# Side-chain swaps in a minibinder against the lipoprotein Blc

The target is the outer membrane lipoprotein Blc from unclassified Bacteroidota: MKQRILILLLSVFLFSCSSNPDLPVVEKVDIGKYMGTWYEIAALPITAKKKCSCNKIDFELADDNSYIRIIESCIKKEKQGAILGKAFVDESSGNAKWEVEHFWPFTDELFIIALADDYSWCMTGNPNRKELSIYSRKSTLADSLYNDLVKQASDLNFDTSRIVKVVHNCN

The starting binder has 85 residues: MKYYTKKELKEMGFSKEDVANILVKQALYEDFYGDDDETVAEKLERWGFDEEDYKIAFESEEVIEMAKASGADLVDFQEEFNLAR

Structure prediction before any mutation:
Amino acid sequence: MKQRILILLLSVFLFSCSSNPDLPVVEKVDIGKYMGTWYEIAALPITAKKKCSCNKIDFELADDNSYIRIIESCIKKEKQGAILGKAFVDESSGNAKWEVEHFWPFTDELFIIALADDYSWCMTGNPNRKELSIYSRKSTLADSLYNDLVKQASDLNFDTSRIVKVVHNCN
Amino acid sequence: MKYYTKKELKEMGFSKEDVANILVKQALYEDFYGDDDETVAEKLERWGFDEEDYKIAFESEEVIEMAKASGADLVDFQEEFNLAR
Repeated sequence: MKQRILILLLSVFLFSCSSNPDLPVVEKVDIGKYMGTWYEIAALPITAKKKCSCNKIDFELADDNSYIRIIESCIKKEKQGAILGKAFVDESSGNAKWEVEHFWPFTDELFIIALADDYSWCMTGNPNRKELSIYSRKSTLADSLYNDLVKQASDLNFDTSRIVKVVHNCN
Repeated sequence: MKYYTKKELKEMGFSKEDVANILVKQALYEDFYGDDDETVAEKLERWGFDEEDYKIAFESEEVIEMAKASGADLVDFQEEFNLAR
């Protein structure tokens, strides 16, 4: 009995180990300043986003502040479309770790891993390193800043060879 | 994100209403983000969605709102499921 219990505890411990280090996040996010429209500059998507252009994400606090309303939109097949979702913020993380619910009851993790002091750009990622997004308040980002962010993502074990730049030509 | 079949969702213990709603939202999400040419109806059929599921899901305001936002053509989809009966 005691020997079998010890073996089971060791097995559970071994299976709980992560293959990636913890993904560091920014120290604190002012949720109010973070709300509004972000243009997606580049992404490491779960699936290819080759059909989308002019990608953006809109965040809006719910009236009771219990969640963030998400509207992800792009031009696909020459038509504008959107996907609606919700985010739930972990306040103990400094508002930097979110759980995103695209549809109940399934969620994904969204970590804010870099953020400009003036909230003009940010980078987000999933701690499993399968998703990453670079956002800006404008549909462009300076090349040197973009390259620096990609290097930071590579240093954090994201596969940056698979990053896709978003085409913004919707004027 | 992982996509589930009707059988898998039932095995997870979801109600008939939840299964129908999840399948439609899942199909709309994959249609928006996916890189294949399958229609929403084709995705739903592949996952085991049927006319009973359709009737349940399209009484949900949330399903209808998501479908409208995504730009999916629900009129043609509704007609295809009903006429296929």

The target's site includes an aromatic-rich loop (His102 to Phe106), strand residues (Glu72, Cys74, Lys76, Gly81 to Leu84) and a loop of lysines (Lys49 to Lys51). The binder meets it mainly through helices 1, 2 and 5 and nearby loops.

Every structure and outcome here is computed, with nothing measured in a lab. Each step swaps binder residues in the incumbent, the best design so far.

## Step 1: Met66Gln

Q: Met66, in helix 5, rests against target Ile83. Would you keep Met66Gln or drop it?

A: Keep it; predicted binding improves, making this the incumbent. Gln66 still touches Ile83 and hydrogen-bonds to the backbone of target Ala82 and Leu84. Its amide probably satisfies exposed strand groups that methionine cannot.

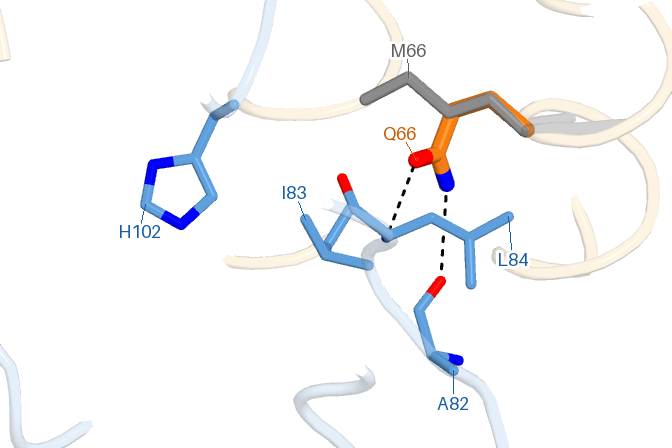
Met66Gln near target Ala82, Ile83, Leu84 and His102, with the old side chain gray, the new one orange and target residues blue. Only one of the repeated predictions is pictured each time, with dashes for its possible hydrogen bonds; the text follows the consensus of the predictions, so the two can differ.

## Step 2: Gly34Ser

Q: Gly34, in a loop, hydrogen-bonds through its backbone to target Lys76. Which way does predicted affinity move with Gly34Ser?

A: Nowhere much, so the incumbent stays. Serine keeps the bond, which needs no side chain.

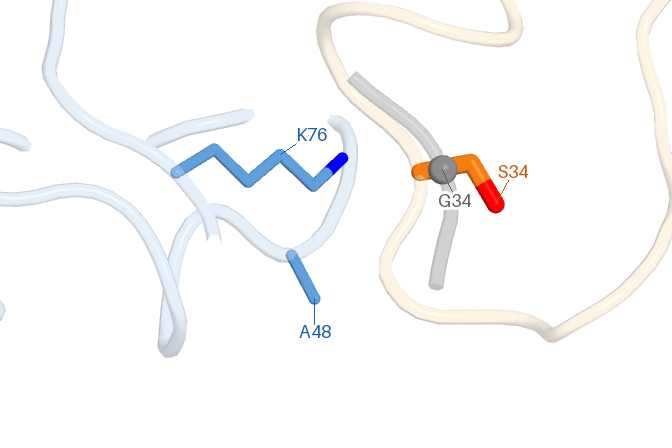
Gly34Ser with target Ala48 and Lys76.

## Step 3: Lys25Leu

Q: Lys25, in helix 2, lies against target Phe103. If Lys25Leu were the only change, would predicted binding remain the same?

A: No, it would increase, and the swap joins the incumbent. Leu25 touches the same ring, which likely prefers a sizable, uncharged hydrocarbon neighbor.

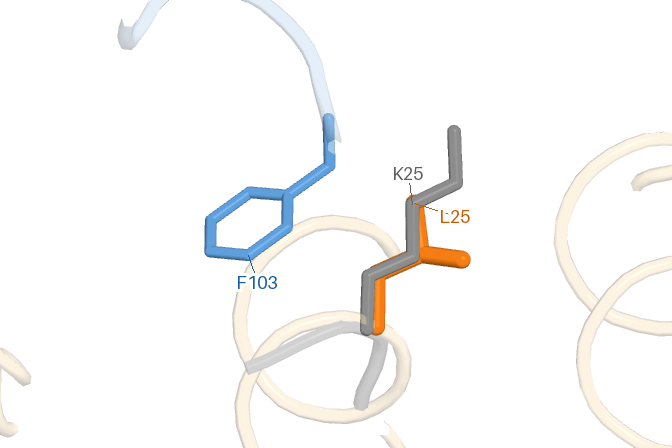
Lys25Leu beside target Phe103.

## Step 4: Glu62Asp

Q: Glu62, in helix 5, only grazes target Phe103. Is Glu62Asp one to keep or drop?

A: Either way; predicted binding hardly shifts, and Glu62 stays. The shorter aspartate has no lasting target contact, suggesting the original touch matters little.

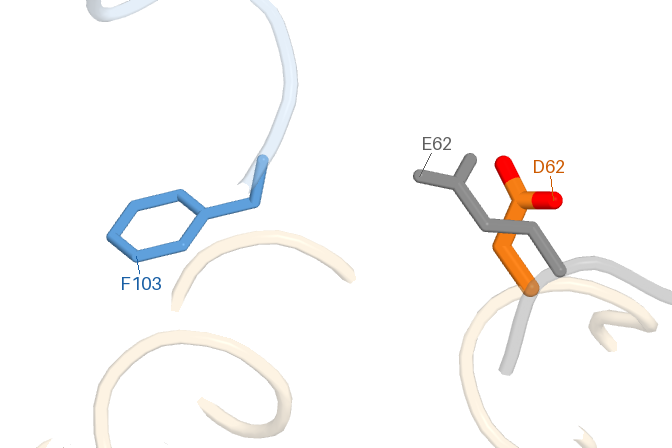
Glu62Asp near target Phe103.

## Step 5: Phe32Val

Q: Phe32, in helix 2, covers target Cys74, Gly81, Ala82 and Ile83, and its backbone bonds to Lys76. Where does Phe32Val send predicted affinity?

A: Downward, so Phe32 stays. Valine reaches only Gly81 and Ile83, and the Lys76 bond disappears. It seems too small to span this patch.

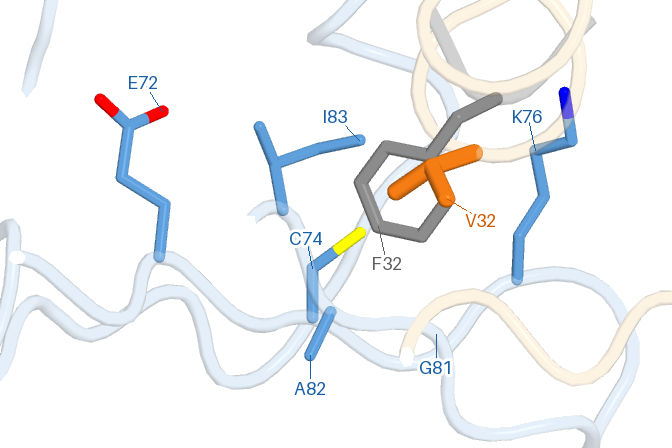
Phe32Val with target Glu72, Cys74, Lys76 and Gly81 to Ile83.

## Step 6: Asp31Glu

Q: Asp31, in helix 2, makes a backbone hydrogen bond to target Lys76. Would Asp31Glu leave predicted binding unchanged?

A: Yes, roughly, and the incumbent stands. Glutamate preserves the charge and the bond, though binder Gly34 loses its own link to Lys76.

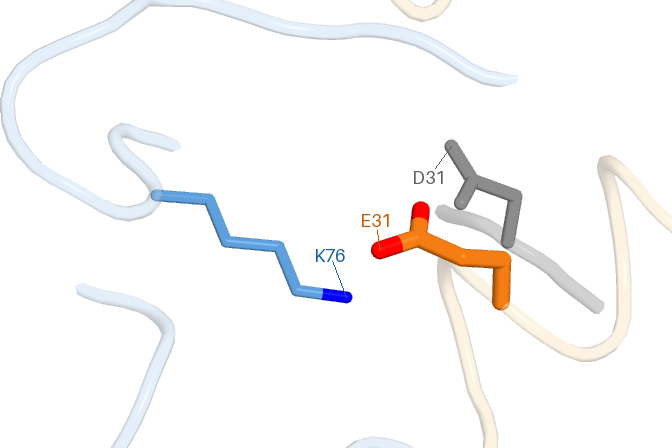
Asp31Glu beside target Lys76.

## Step 7: Ile22Tyr

Q: Ile22, in helix 2, touches target Phe103 and Phe106. Would you keep Ile22Tyr or drop it?

A: Either way; modelled binding is about level, so Ile22 remains. Tyrosine meets both rings while binder Gln26 loses Phe103. The extra bulk appears tolerated but unrewarded.

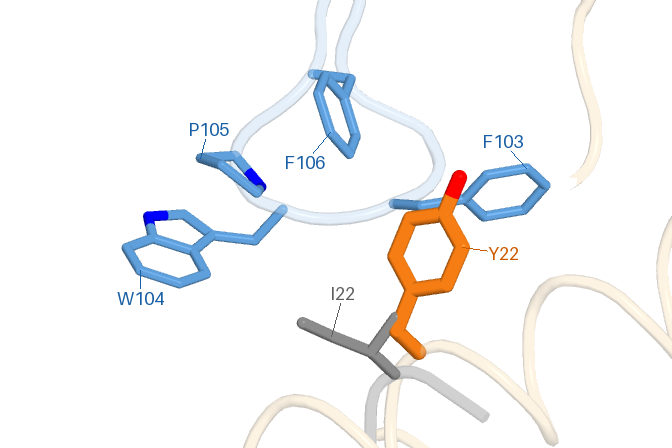
Ile22Tyr with target Phe103 to Phe106.

## Step 8: Leu25Ala

Q: Leu25 sits against target Phe103. Which direction does predicted affinity take with Leu25Ala?

A: Downward, and Leu25 stays. Alanine still touches the ring but presumably covers less of it. Binder Gln66 also loses its Ala82 bond and Ile83 contact on the target.

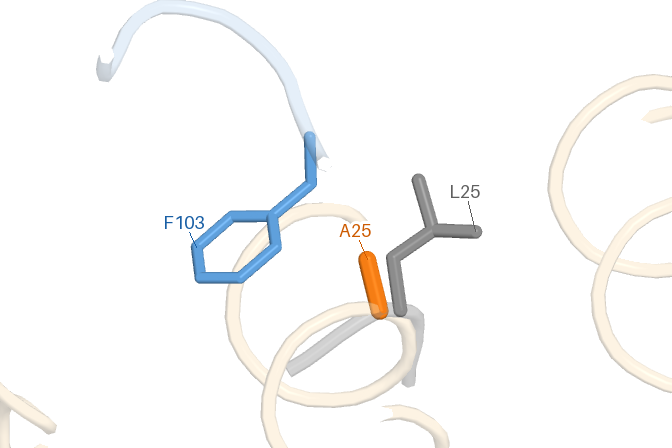
Leu25Ala beside target Phe103.

## Step 9: Leu25Arg

Q: With Leu25Arg at that same contact with target Phe103, would predicted binding hold steady?

A: No, it would decrease, so leucine stays. Arginine touches Phe103 and hydrogen-bonds to the backbone of target Leu84 and His102, but binder Phe14 and Ile22 lose target Phe106. As with lysine, a long, charged side chain seems a poorer fit.

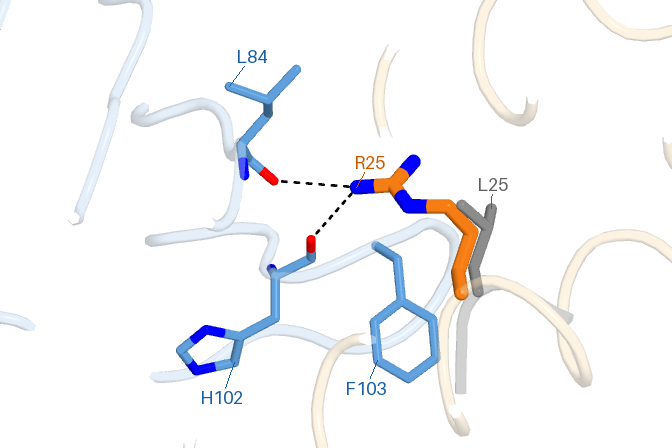
Leu25Arg with target Leu84, His102 and Phe103.

## Step 10: Tyr4Phe

Q: Tyr4, in the opening loop, leans on target Phe106. Should Tyr4Phe be kept or dropped?

A: Either way; predicted binding is similar, and Tyr4 stays. The ring contact survives, although binder Met12 loses Phe106. The hydroxyl looks dispensable.

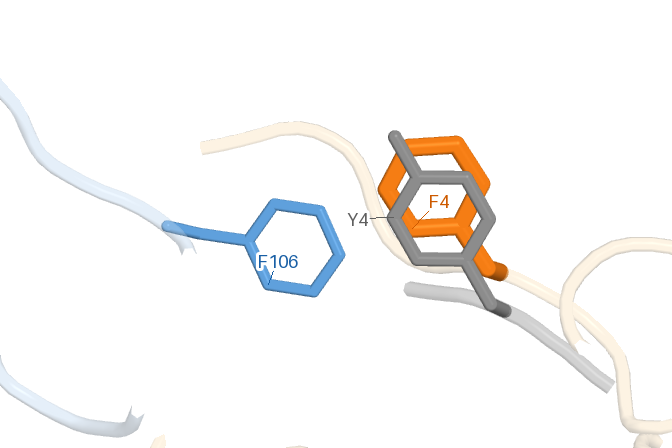
Tyr4Phe beside target Phe106.

## Step 11: Ile22Ala + Tyr29Met

Q: In helix 2, Ile22 touches target Phe103 and Phe106, while Tyr29 touches Ile83 and His102. How does predicted affinity move with Ile22Ala + Tyr29Met?

A: Downward; both are dropped. Ala22 loses Phe106, while Met29 keeps tyrosine's partners and adds Phe103. Lost bulk is a plausible cause, but neither swap is tested alone.

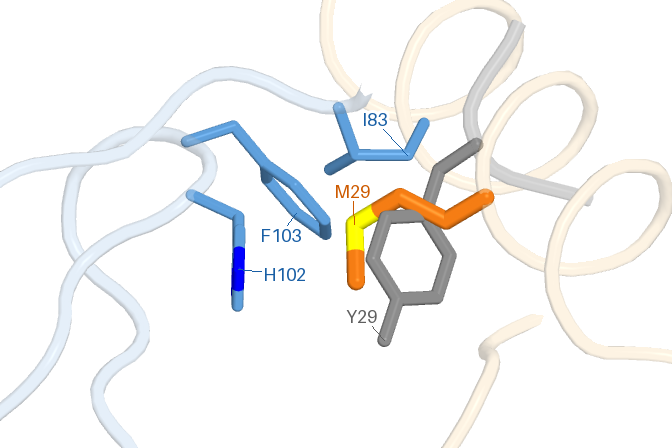
Tyr29Met with target Ile83, His102 and Phe103.

## Step 12: Met12Phe + Leu25Ala

Q: Met12, in helix 1, contacts target Phe106, and Leu25 contacts Phe103. Would predicted binding stay the same with Met12Phe + Leu25Ala?

A: No, it would fall sharply, and the incumbent stands. Ala25 still touches Phe103, but Phe12 makes no stable target contact. Leu25Ala alone costs less, so Met12Phe probably adds harm, perhaps because a rigid ring fits where methionine sat less easily.

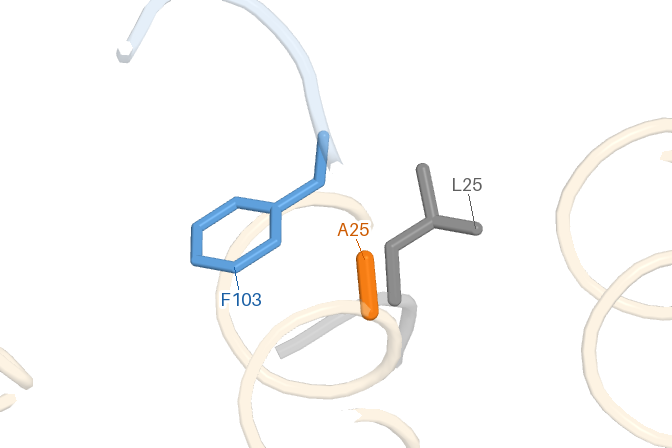
Leu25Ala near target Phe103.

## Step 13: Gly34Ser + Leu44Ala

Q: Gly34's backbone bonds to target Lys76, while Leu44, in helix 3, has no regular target contact. Would you keep Gly34Ser + Leu44Ala or drop it?

A: Keep it; predicted binding improves, and both enter the incumbent. Ser34 retains the bond and Ala44 stays off the target, so contacts do not explain the gain. Gly34Ser is neutral on an earlier incumbent, but Leu44Ala is never tested alone, leaving the credit unsettled.

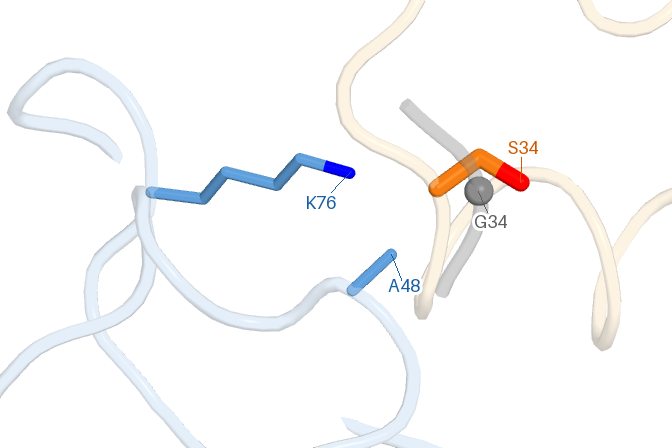
Gly34Ser near target Ala48 and Lys76.

## Step 14: Ala72Leu + Val75Lys

Q: Neither Ala72, in a loop, nor Val75, in helix 6, consistently touches the target. Where does predicted affinity go with Ala72Leu + Val75Lys?

A: It stays about put, as does the incumbent. Neither new side chain engages the target, and contact shifts elsewhere seem to balance out.

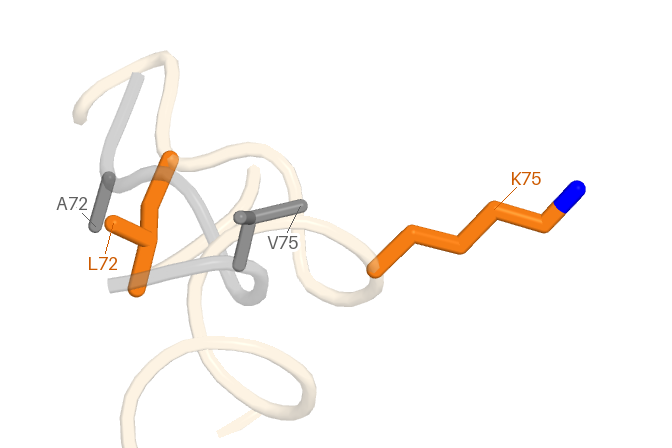
Ala72Leu + Val75Lys, with no target residue close enough to draw.

## Step 15: Tyr4Phe + Leu28Ala

Q: Tyr4 meets target Phe106, and Leu28, in helix 2, just brushes Ile83. Would Tyr4Phe + Leu28Ala leave predicted binding as it is?

A: No, it would drop steeply; neither is kept. Both contacts persist, but binder Met1, Glu65 and Ala69 lose touch with target His102, Leu84 and Ala82, respectively. Tyr4Phe's earlier neutrality casts suspicion on Leu28Ala, though it is not isolated. Leucine may brace the binder's fold.

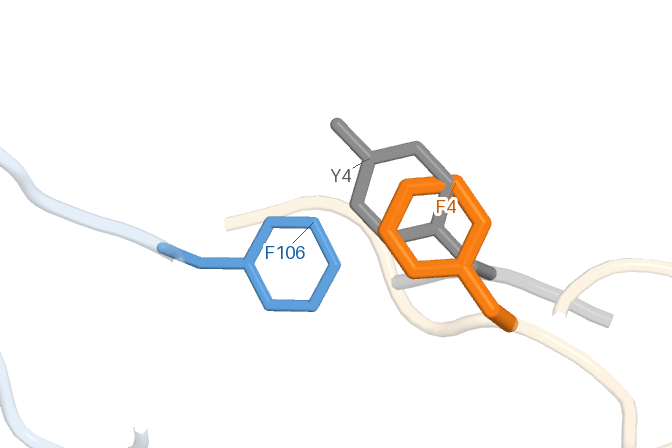
Tyr4Phe near target Phe106.

## Step 16: Met1Arg + Phe32Leu

Q: Met1 touches target His102 and Phe103, and Phe32 covers Cys74 and Gly81 to Ile83. Keep or drop Met1Arg + Phe32Leu?

A: Drop it; predicted binding suffers. Arg1 loses His102 but forms a salt bridge with target Asp108, while Leu32 keeps phenylalanine's contacts. Either swap could be responsible, and the new bridge does not rescue the pair.

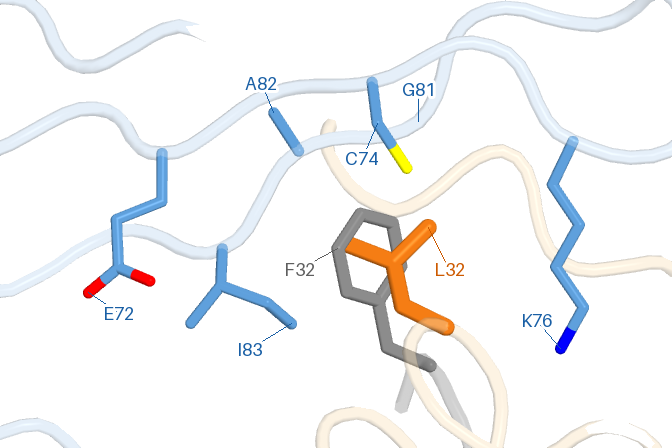
Phe32Leu with target Glu72, Cys74, Lys76 and Gly81 to Ile83.

## Step 17: Ser70Leu

Q: Ser70, in helix 5, shares a backbone-to-backbone hydrogen bond with target Ala82. Which way does Ser70Leu move predicted affinity?

A: Downward, so Ser70 stays. Leucine touches target Ile83, but the bond is gone. Its bulk may keep the two backbones apart.

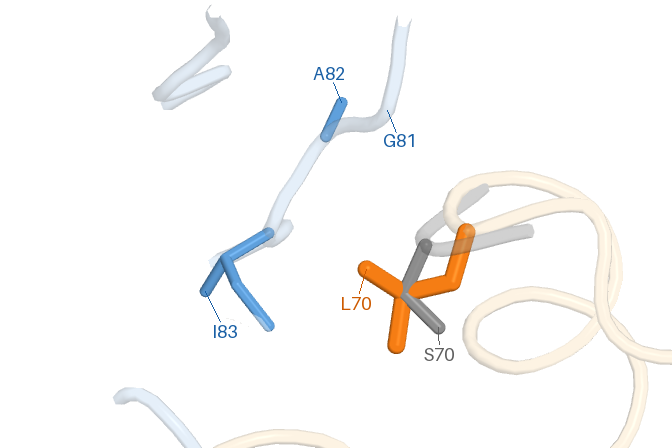
Ser70Leu with target Gly81, Ala82 and Ile83.

## Step 18: Asp76Glu

Q: Asp76, in helix 6, has no persistent target contact. If Asp76Glu were the only difference, would predicted binding remain the same?

A: Yes, about the same, and the incumbent holds. Glutamate carries the same charge and also stays clear of the target.

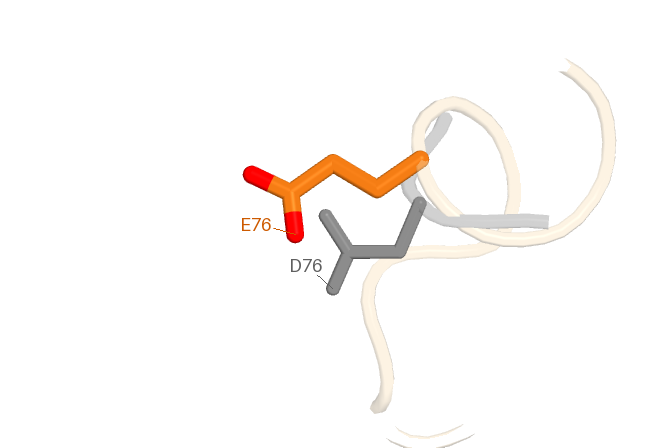
Asp76Glu, with no target residue near enough to show.

## The best design

The best design carries Lys25Leu + Gly34Ser + Leu44Ala + Met66Gln: MKYYTKKELKEMGFSKEDVANILVLQALYEDFYSDDDETVAEKAERWGFDEEDYKIAFESEEVIEQAKASGADLVDFQEEFNLAR

It is predicted to bind far better than the start, with a confidently modelled interface.

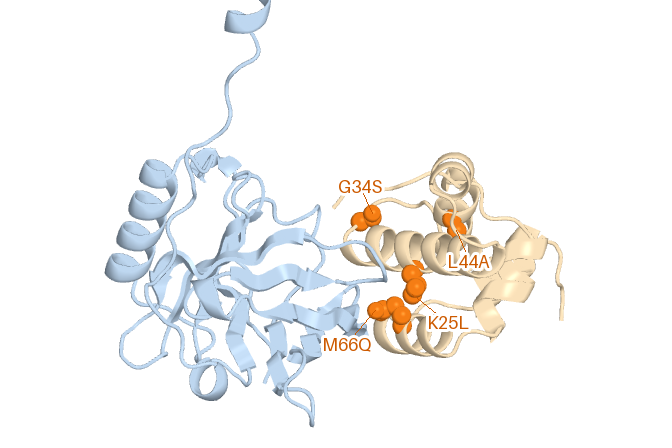
The whole final complex, with the target pale blue, the binder pale orange and side chains that differ from the start as orange spheres.

## What this target wants

At the target's aromatic loop, the predictions favor substantial nonpolar side chains. Binder position 25 does best with leucine against Phe103, ahead of lysine, arginine or alanine. Met12, an aromatic ring at 4, and isoleucine or tyrosine at 22 suit the contacts with Phe106.

Along the target's strands, they favor binder Phe32 over Cys74 and Gly81 to Ile83, Gln66 bonding to the backbone of Ala82 and Leu84, and a small Ser70 that lets the backbones meet. Binder positions 31 and 34 reach target Lys76 through their backbones and tolerate conservative swaps. Ser34 with Ala44 is favored as a pair, for unclear reasons.

The predictions argue against shrinking Phe32 to valine or enlarging Ser70 to leucine. Evidence from paired swaps also suggests leaving binder Met1, Leu28 and Tyr29 alone. A new hydrogen bond or salt bridge is no guarantee of a predicted gain, especially when existing nonpolar contacts are lost.